Scientist: The site on this target, 2-iminobutanoate/2-iminopropanoate deaminase from Actinomycetes, includes the methionine at the very start of its chain. The binder is a 63-residue minibinder.

Target sequence: MTISTYFPNSRRPTGAFSPAVRAGAMVFTSGHVGTDPETGQVAGDDIAAQTRATMESIGRTLEAAGAGFADVVSMTVYLTHGEDLRGMDAVYREFFDGTFPARSTVTVAGLARPDFRVEIDAIAIA

Starting binder: SNMLEEAIATAERMLREATDPRQREKLEKMLAVLLEMREEGNEEPPLSQPIIAGILRVMAAMS

A model of the two together, with the target as the first chain:
Amino acid sequence: MTISTYFPNSRRPTGAFSPAVRAGAMVFTSGHVGTDPETGQVAGDDIAAQTRATMESIGRTLEAAGAGFADVVSMTVYLTHGEDLRGMDAVYREFFDGTFPARSTVTVAGLARPDFRVEIDAIAIA
Amino acid sequence: SNMLEEAIATAERMLREATDPRQREKLEKMLAVLLEMREEGNEEPPLSQPIIAGILRVMAAMS
């Protein structure tokens, strides 16, 4: 069986993970966080800015793997602040055309850096 | 493995019960991945366990 790895800019990352892997029609993304891809800095200090950056990053990674948001069947959302649910949801929903994948949303004690408010991963079937 | 065979059995059962063509297509694509893994049985490719676990999670959300 062939398992392929995918990178949003066709460059291998220096971190210890693949942004996505593909096995047959299935695409699995890593957790993505709300960073500006040009600077590597957090996209903003509010949940709306971070959710948008996270979802745009997932979108680029899915596209590199030959998929899109319409192919997503499962999303996992990790929040560091439970009160961010509504603000996350308001941006998150913009990326789907009225049909939503299954989703789990959980509040966690923290993410890799204290300024990250959200992390999201996706499973797609393309 | 026991997890791979569980996932195959679950996908096959869900296919026998499913009537929605979109749902059936997704199950068939997931089953194809699992069957290819079983065919390779004597060499476990990297990431096989996370992929199987992810497929099981997707199928659970579909039921």

Colleague: Every structure and binding effect we discuss is computed, not measured. The binder's second helix lies against that methionine, target Met1, and reaches target Ile125. Its third helix covers target Ile3, Met26, Phe28 and Ile123. The starting design is our baseline until a variant beats it.

Scientist: Before I order Arg57→Glu with Ala61→Gly, does the pair hurt binding?

Colleague: Yes, predicted binding suffers. Binder Arg57 hydrogen-bonds to target Thr76, whereas Glu57 only grazes that area. Gly61 also gives up a faint contact with target Ala102, and glycine tends to loosen helices, so either substitution could be responsible.

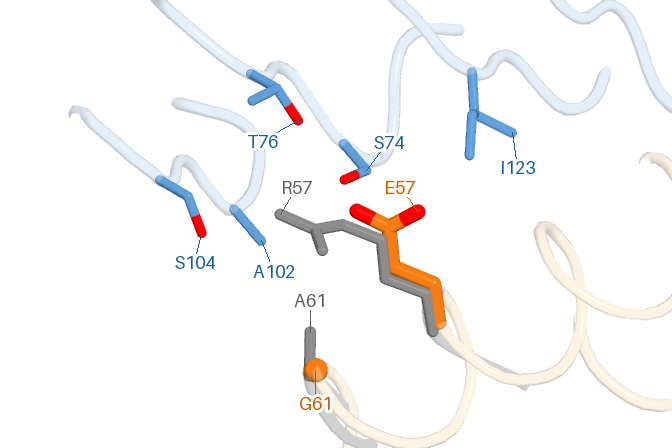
Arg57→Glu and Ala61→Gly near target Thr76 and Ala102, with old side chains gray, new ones orange and target residues blue. In every panel, a dashed line is a polar contact in that particular model; the text counts only contacts that most of the models share.

Scientist: What do you predict for Lys26→Ile, Lys29→Ile and Glu40→Gln?

Colleague: Probably much weaker engagement. Ile26 still rests on target Val73 and Ile125, but Ile29 loses lysine's contact with target Ala25 and its hydrogen bond to the Ala126 backbone. Gln40 drops the bond to target Met1, and binder Met30 leaves Ile125. Both ends of the second helix seem to loosen.

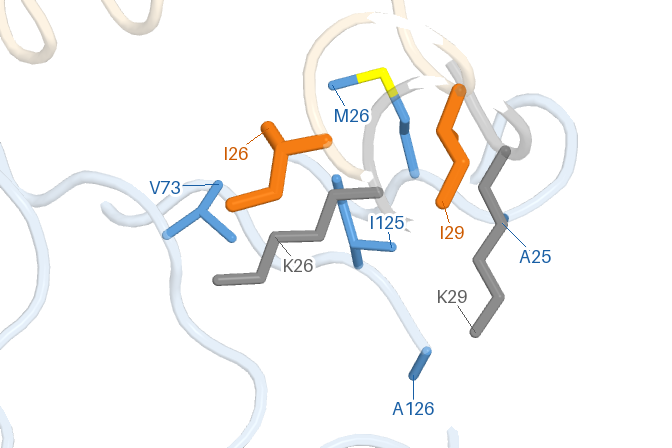
Lys26→Ile and Lys29→Ile beside target Val73, Ile125 and Ala126.

Scientist: Can Lys26→Ile with Ile55→Met be regarded as beneficial?

Colleague: No, it is predicted to be highly detrimental. In the baseline these positions cover target Val73, Ile125 and Met26. The variant has no reliable placement, so contacts cannot say which substitution matters.

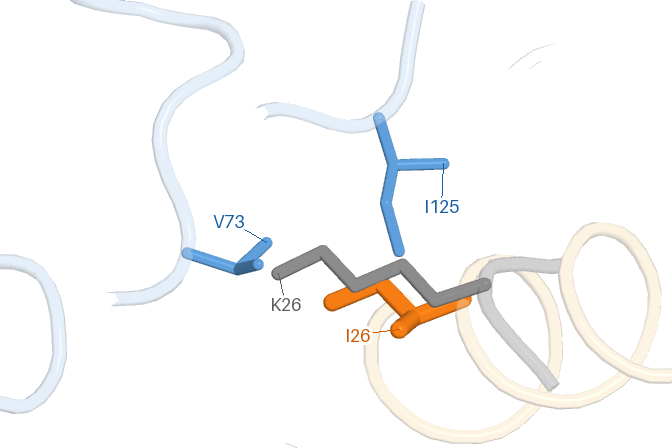
Lys26→Ile beside target Val73 and Ile125.

Scientist: Where does the variant with Lys29→Glu and Pro46→Asn stand against the baseline?

Colleague: Far behind, in the prediction. Glu29 still lies on target Ala25 and Ile125 but loses the bond to Ala126. That residue ends the target chain, so its carboxylate may favor lysine and repel glutamate. Binder position 46 makes no lasting contact either way, though replacing proline could affect the fold.

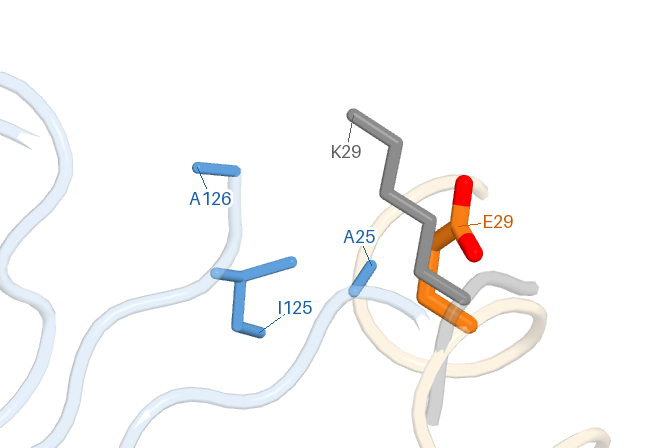
Lys29→Glu beside target Ala25, Ile125 and Ala126.

Scientist: Any binding benefit from Arg22→Ala, Glu36→Leu and Ile51→Thr?

Colleague: None, they are a large predicted liability, with no dependable pose. Binder Arg22 has no stable contact in this baseline, Glu36 leans on target Met1, and Ile51 covers target Ile3 and Phe28. A smaller, polar threonine plausibly suits that greasy patch poorly.

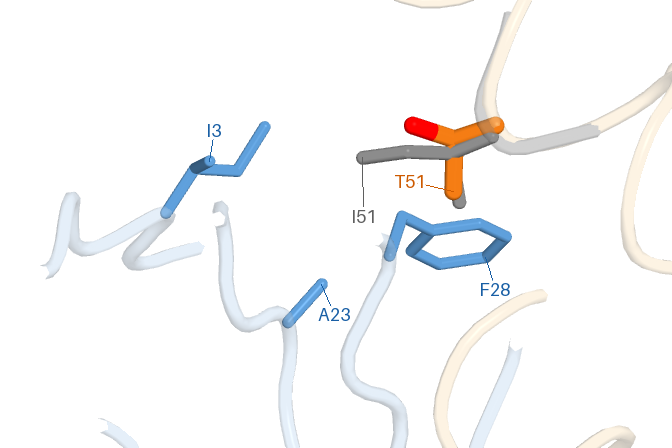
Ile51→Thr, laid onto the baseline's pose, near target Ile3 and Phe28.

Scientist: Would Glu36→Asp, Ile51→Val and Ile55→Met hurt binding?

Colleague: Yes, badly, by the prediction, and the binder's position becomes uncertain. The first two each remove a carbon from side chains touching target Met1, Ile3 and Phe28, while the third puts a flexible chain against target Met26. Even conservative substitutions may add up to a poor fit.

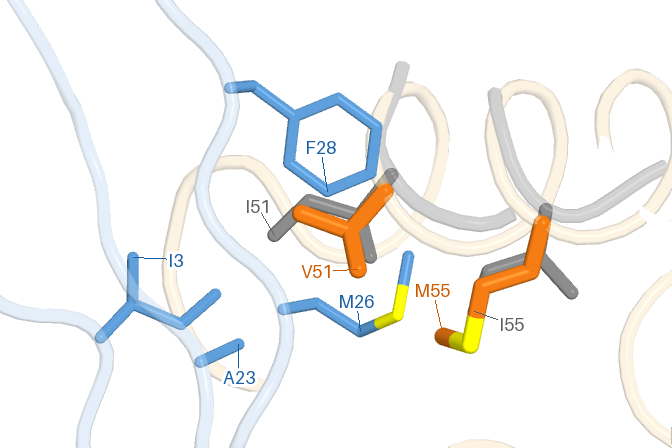
Ile51→Val and Ile55→Met near target Ile3, Met26 and Phe28.

Scientist: Predict the consequence of Glu40→His with Ile55→Met.

Colleague: Probably far weaker engagement. Met55 keeps the contact with target Met26, and binder Val33 gains one with target Gly24. But His40 only brushes target Met1, losing glutamate's backbone hydrogen bond. An acid may suit the positively charged start of the target chain, although the two substitutions aren't separated here.

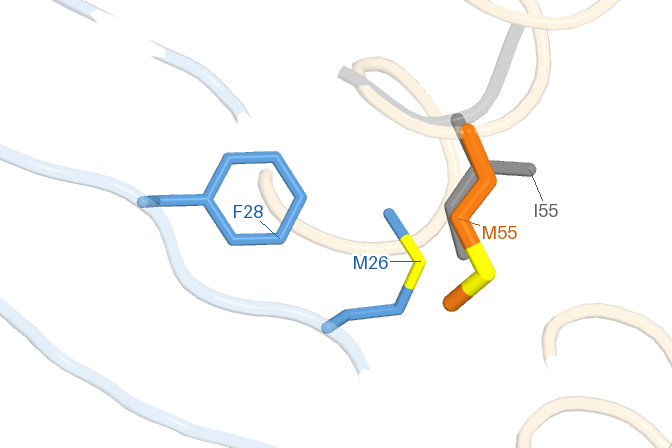
Ile55→Met beside target Met26 and Phe28.

Scientist: Are Ile51→Trp, Arg57→Asn and Val58→Arg beneficial together?

Colleague: No, they are expected to be very detrimental, and no convincing complex emerges. Tryptophan may crowd target Ile3 and Phe28, asparagine may fall short of Thr76, and arginine brings charge where binder Val58 meets target Val73 and Ile123.

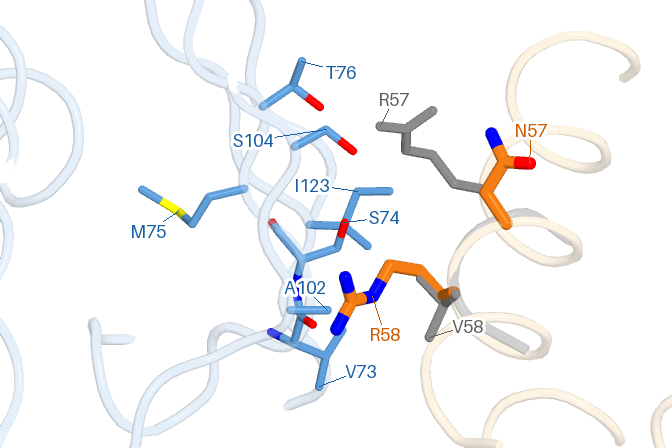
Val58→Arg and Arg57→Asn, laid onto the baseline's pose, near target Val73, Thr76 and Ile123.

Scientist: How do Val33→Arg, Met37→Asn and Pro46→Trp compare with the baseline?

Colleague: The variant is modelled far behind, without a settled pose. Binder Val33 sits on target Ala23 and Met37 on target Met1, while Pro46 has no regular partner. Making two hydrophobic contacts polar is a plausible cause.

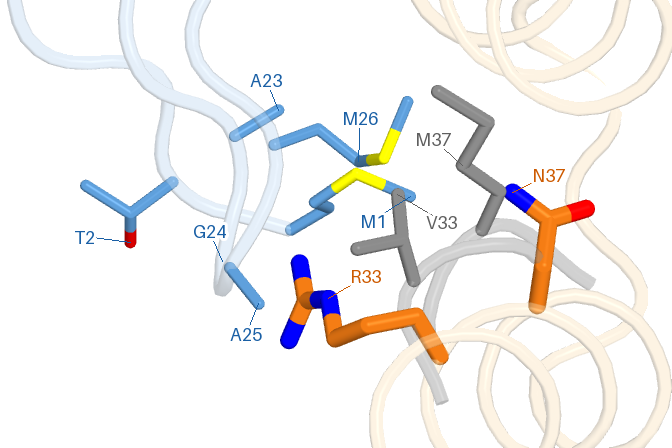
Val33→Arg and Met37→Asn near target Met1 and Ala23.

Scientist: Any gain from Lys26→Gly, Leu47→His and Ala61→Arg?

Colleague: None, the set is a predicted liability. Arg61 does turn a faint touch on target Ala102 into real packing, and adds hydrogen bonds to Ser74, Thr76 and Ser104. But Gly26 leaves target Val73 and hardly reaches Ile125, and His47 loses target Ile3. The new polar bonds apparently don't repay the lost packing.

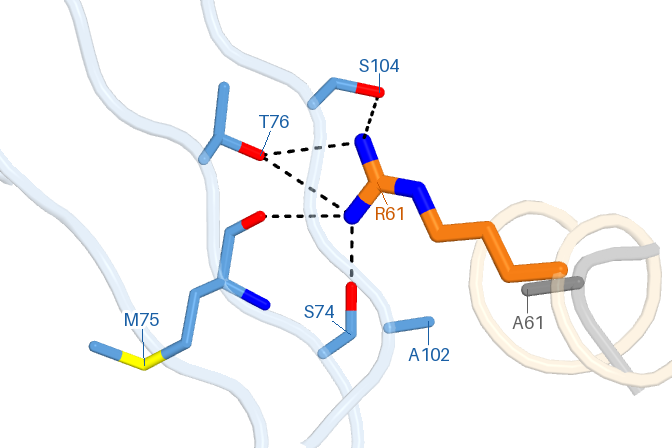
Ala61→Arg near target Ser74, Thr76, Ala102 and Ser104.

Scientist: Before Val33→Tyr, Met37→Ser and Ile51→Phe go on the order sheet, do they hurt?

Colleague: Yes, predicted binding suffers greatly, and the docking is unresolved. Aromatic rings may be too bulky where valine meets target Ala23 and isoleucine meets target Ile3 and Phe28. Serine also offers target Met1 much less surface than methionine does.

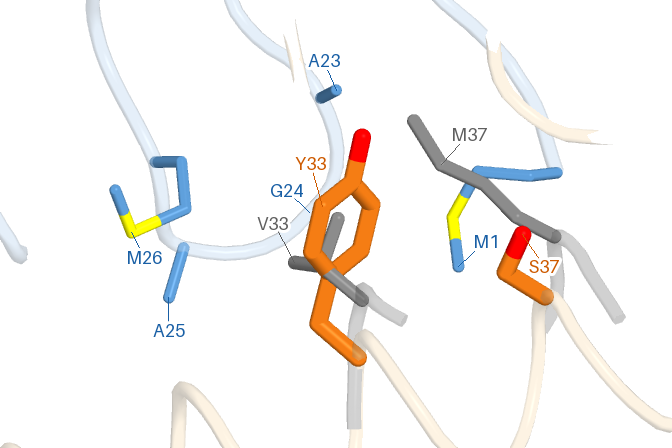
Val33→Tyr and Met37→Ser near target Met1 and Ala23.

Scientist: What should I expect from Glu36→Lys, Arg57→Phe and Ala61→Glu?

Colleague: Probably much weaker engagement, with no trustworthy arrangement. Phenylalanine's side chain cannot replace arginine's hydrogen bond to target Thr76. The other substitutions reverse a charge beside target Met1 and add one near Ala102, and their shares are unknown.

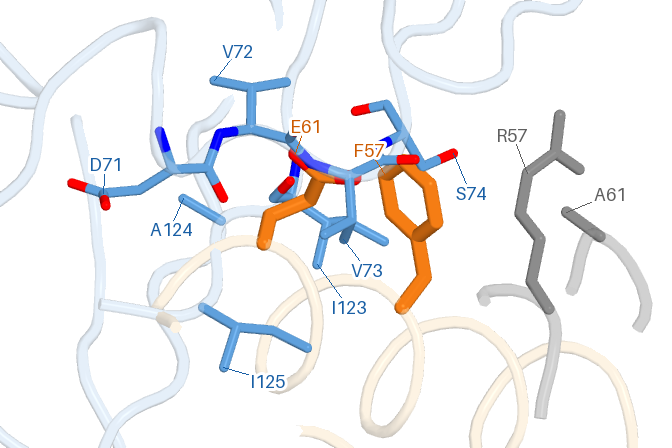
Arg57→Phe and Ala61→Glu, laid onto the baseline's pose, near target Val73, Ser74 and Ile123.

Scientist: Can Lys26→Arg with Arg57→Lys be counted as beneficial?

Colleague: Yes, it is predicted to be beneficial, and this variant becomes the baseline. Arg26 keeps lysine's packing on target Val73 and Ile125, and Lys57 keeps the hydrogen bond to target Thr76. Both remain long and positive. The unchanged partners don't explain the gain, and neither substitution can take the credit alone.

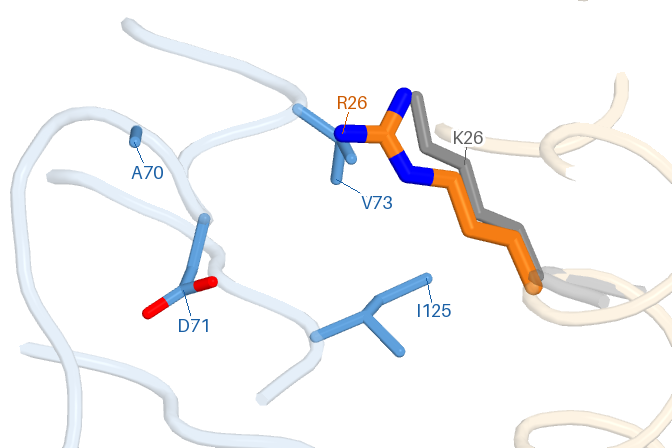
Lys26→Arg near target Asp71, Val73 and Ile125.

Scientist: Where do Lys29→Glu and Glu40→Lys stand against that new baseline?

Colleague: Far behind, as computed. Both side chains still pack, Glu29 on target Ala25 and Ile125 and Lys40 on target Met1. Yet the hydrogen bonds to the Ala126 and Met1 backbones both vanish, which suggests that each end of the target chain prefers the original charge.

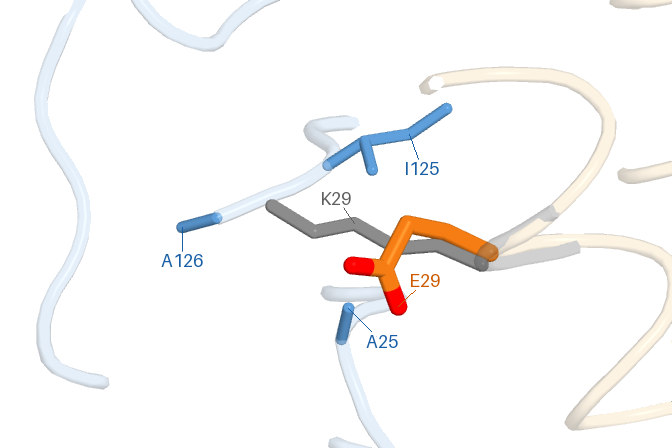
Lys29→Glu beside target Ala25, Ile125 and Ala126.

Scientist: Any binding benefit from Ala32→Pro with Met59→Leu?

Colleague: None, it's a predicted liability. Neither position holds a contact with the target before or after, but binder Lys29 loses its bond to target Ala126. A proline in mid-helix may distort the turn that positions this lysine.

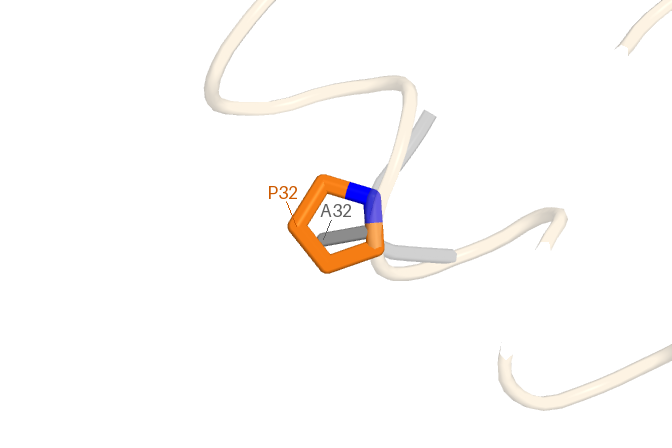
Ala32→Pro, with no target residue close enough to draw.

Scientist: Do Arg26→Gln, Ile55→Pro and Ala61→Asp hurt binding?

Colleague: Yes, severely in the prediction, which finds no firm pose. Proline may disrupt the third helix just where it meets target Met26. Glutamine shortens the side chain lying on target Val73 and Ile125, and aspartate adds charge near Ala102.

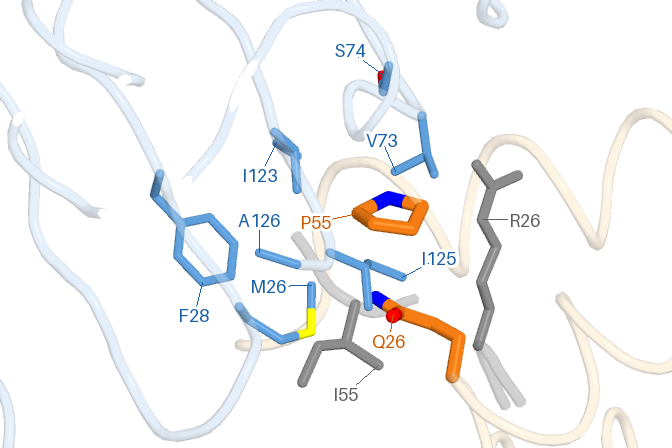
Arg26→Gln and Ile55→Pro, laid onto the baseline's pose, near target Met26, Val73 and Ile125.

Scientist: Predict the effect of Arg22→His with Ile55→Met.

Colleague: Probably weaker engagement. In this baseline, binder Arg22 hydrogen-bonds to the backbone of target Ala70, and the shorter histidine loses that bond. Met55 still touches target Met26. Every variant carrying Met55 so far falls behind, but always with other substitutions, so its own effect stays uncertain.

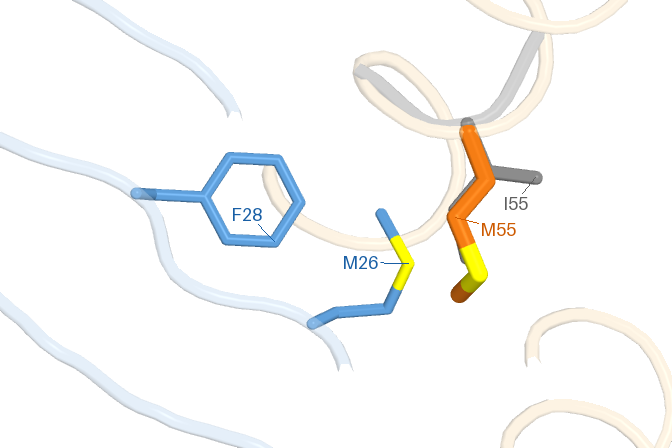
Ile55→Met beside target Met26 and Phe28.

Scientist: Is the combination of Arg22→Tyr, Val33→Ala and Glu40→Ile beneficial?

Colleague: No, it is modelled as strongly detrimental, with no credible binding position. It removes the side chains that bond to the target's Ala70 and Met1 backbones, and shrinks the valine now touching target Met1 and Ala23. The second helix may lose several supports at once.

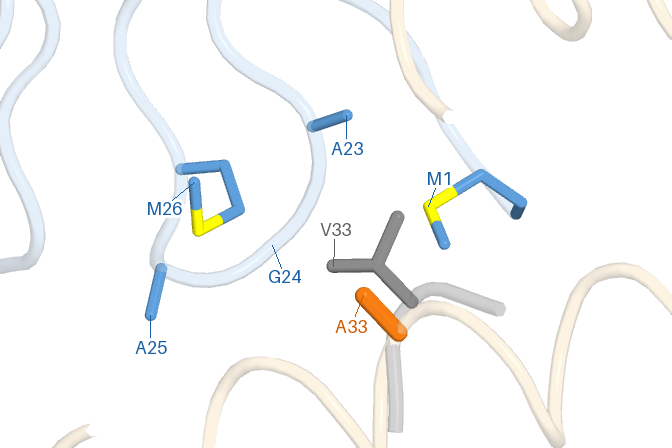
Val33→Ala near target Met1 and Ala23.

Scientist: Where does the variant with Glu28→Arg, Ala32→Asp and Pro50→Gln stand?

Colleague: Ahead of the baseline in the prediction, so all three are kept. None of these positions has a lasting target contact before or after, so contacts don't explain it. Arg28 and Asp32, a turn apart, might form a salt bridge, and removing Pro50 might regularize the third helix, but both ideas are inference.

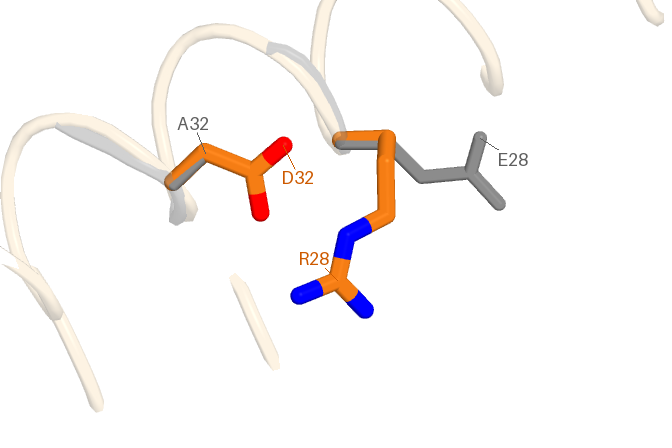
Glu28→Arg and Ala32→Asp, with no target residue close enough to draw.

Scientist: Which design is best overall?

Colleague: That one, carrying Lys26→Arg, Glu28→Arg, Ala32→Asp, Pro50→Gln and Arg57→Lys. Its predicted binding is far better than the starting design's, and its interface is modelled with confidence.

Final binder: SNMLEEAIATAERMLREATDPRQRERLRKMLDVLLEMREEGNEEPPLSQQIIAGILKVMAAMS

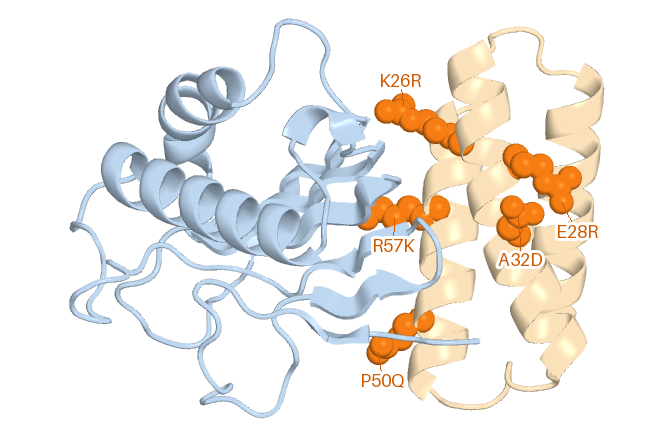
The final complex, with the target pale blue, the binder pale orange and side chains that differ from the start as orange spheres.

Scientist: So what does this target want from a binder?

Colleague: The predictions favor a hydrophobic center of moderately sized aliphatic side chains. Binder Leu47 and Ile51 cover target Ile3, with Ile51 also on Phe28. Binder Met30, Val33 and Ile55 surround target Met26, Val58 meets target Val73 and Ile123, and Met37 joins Glu36 against target Met1.

Around that center, they favor long, charged side chains. Binder Glu40 bonds to the target's Met1 backbone, Lys29 to Ala126, Arg22 to Ala70 and Lys57 to Thr76, while Arg26 lies across target Val73 and Ile125.

They disfavor reversing the charges at binder positions 29, 40 and 57, putting polar, bulky or smaller side chains in the center, and adding proline within the contacting helices. Because the substitutions come in groups, these are patterns across variants. The predicted gains come from keeping the interface chemistry, through exchanges of lysine and arginine and substitutions outside the contact surface.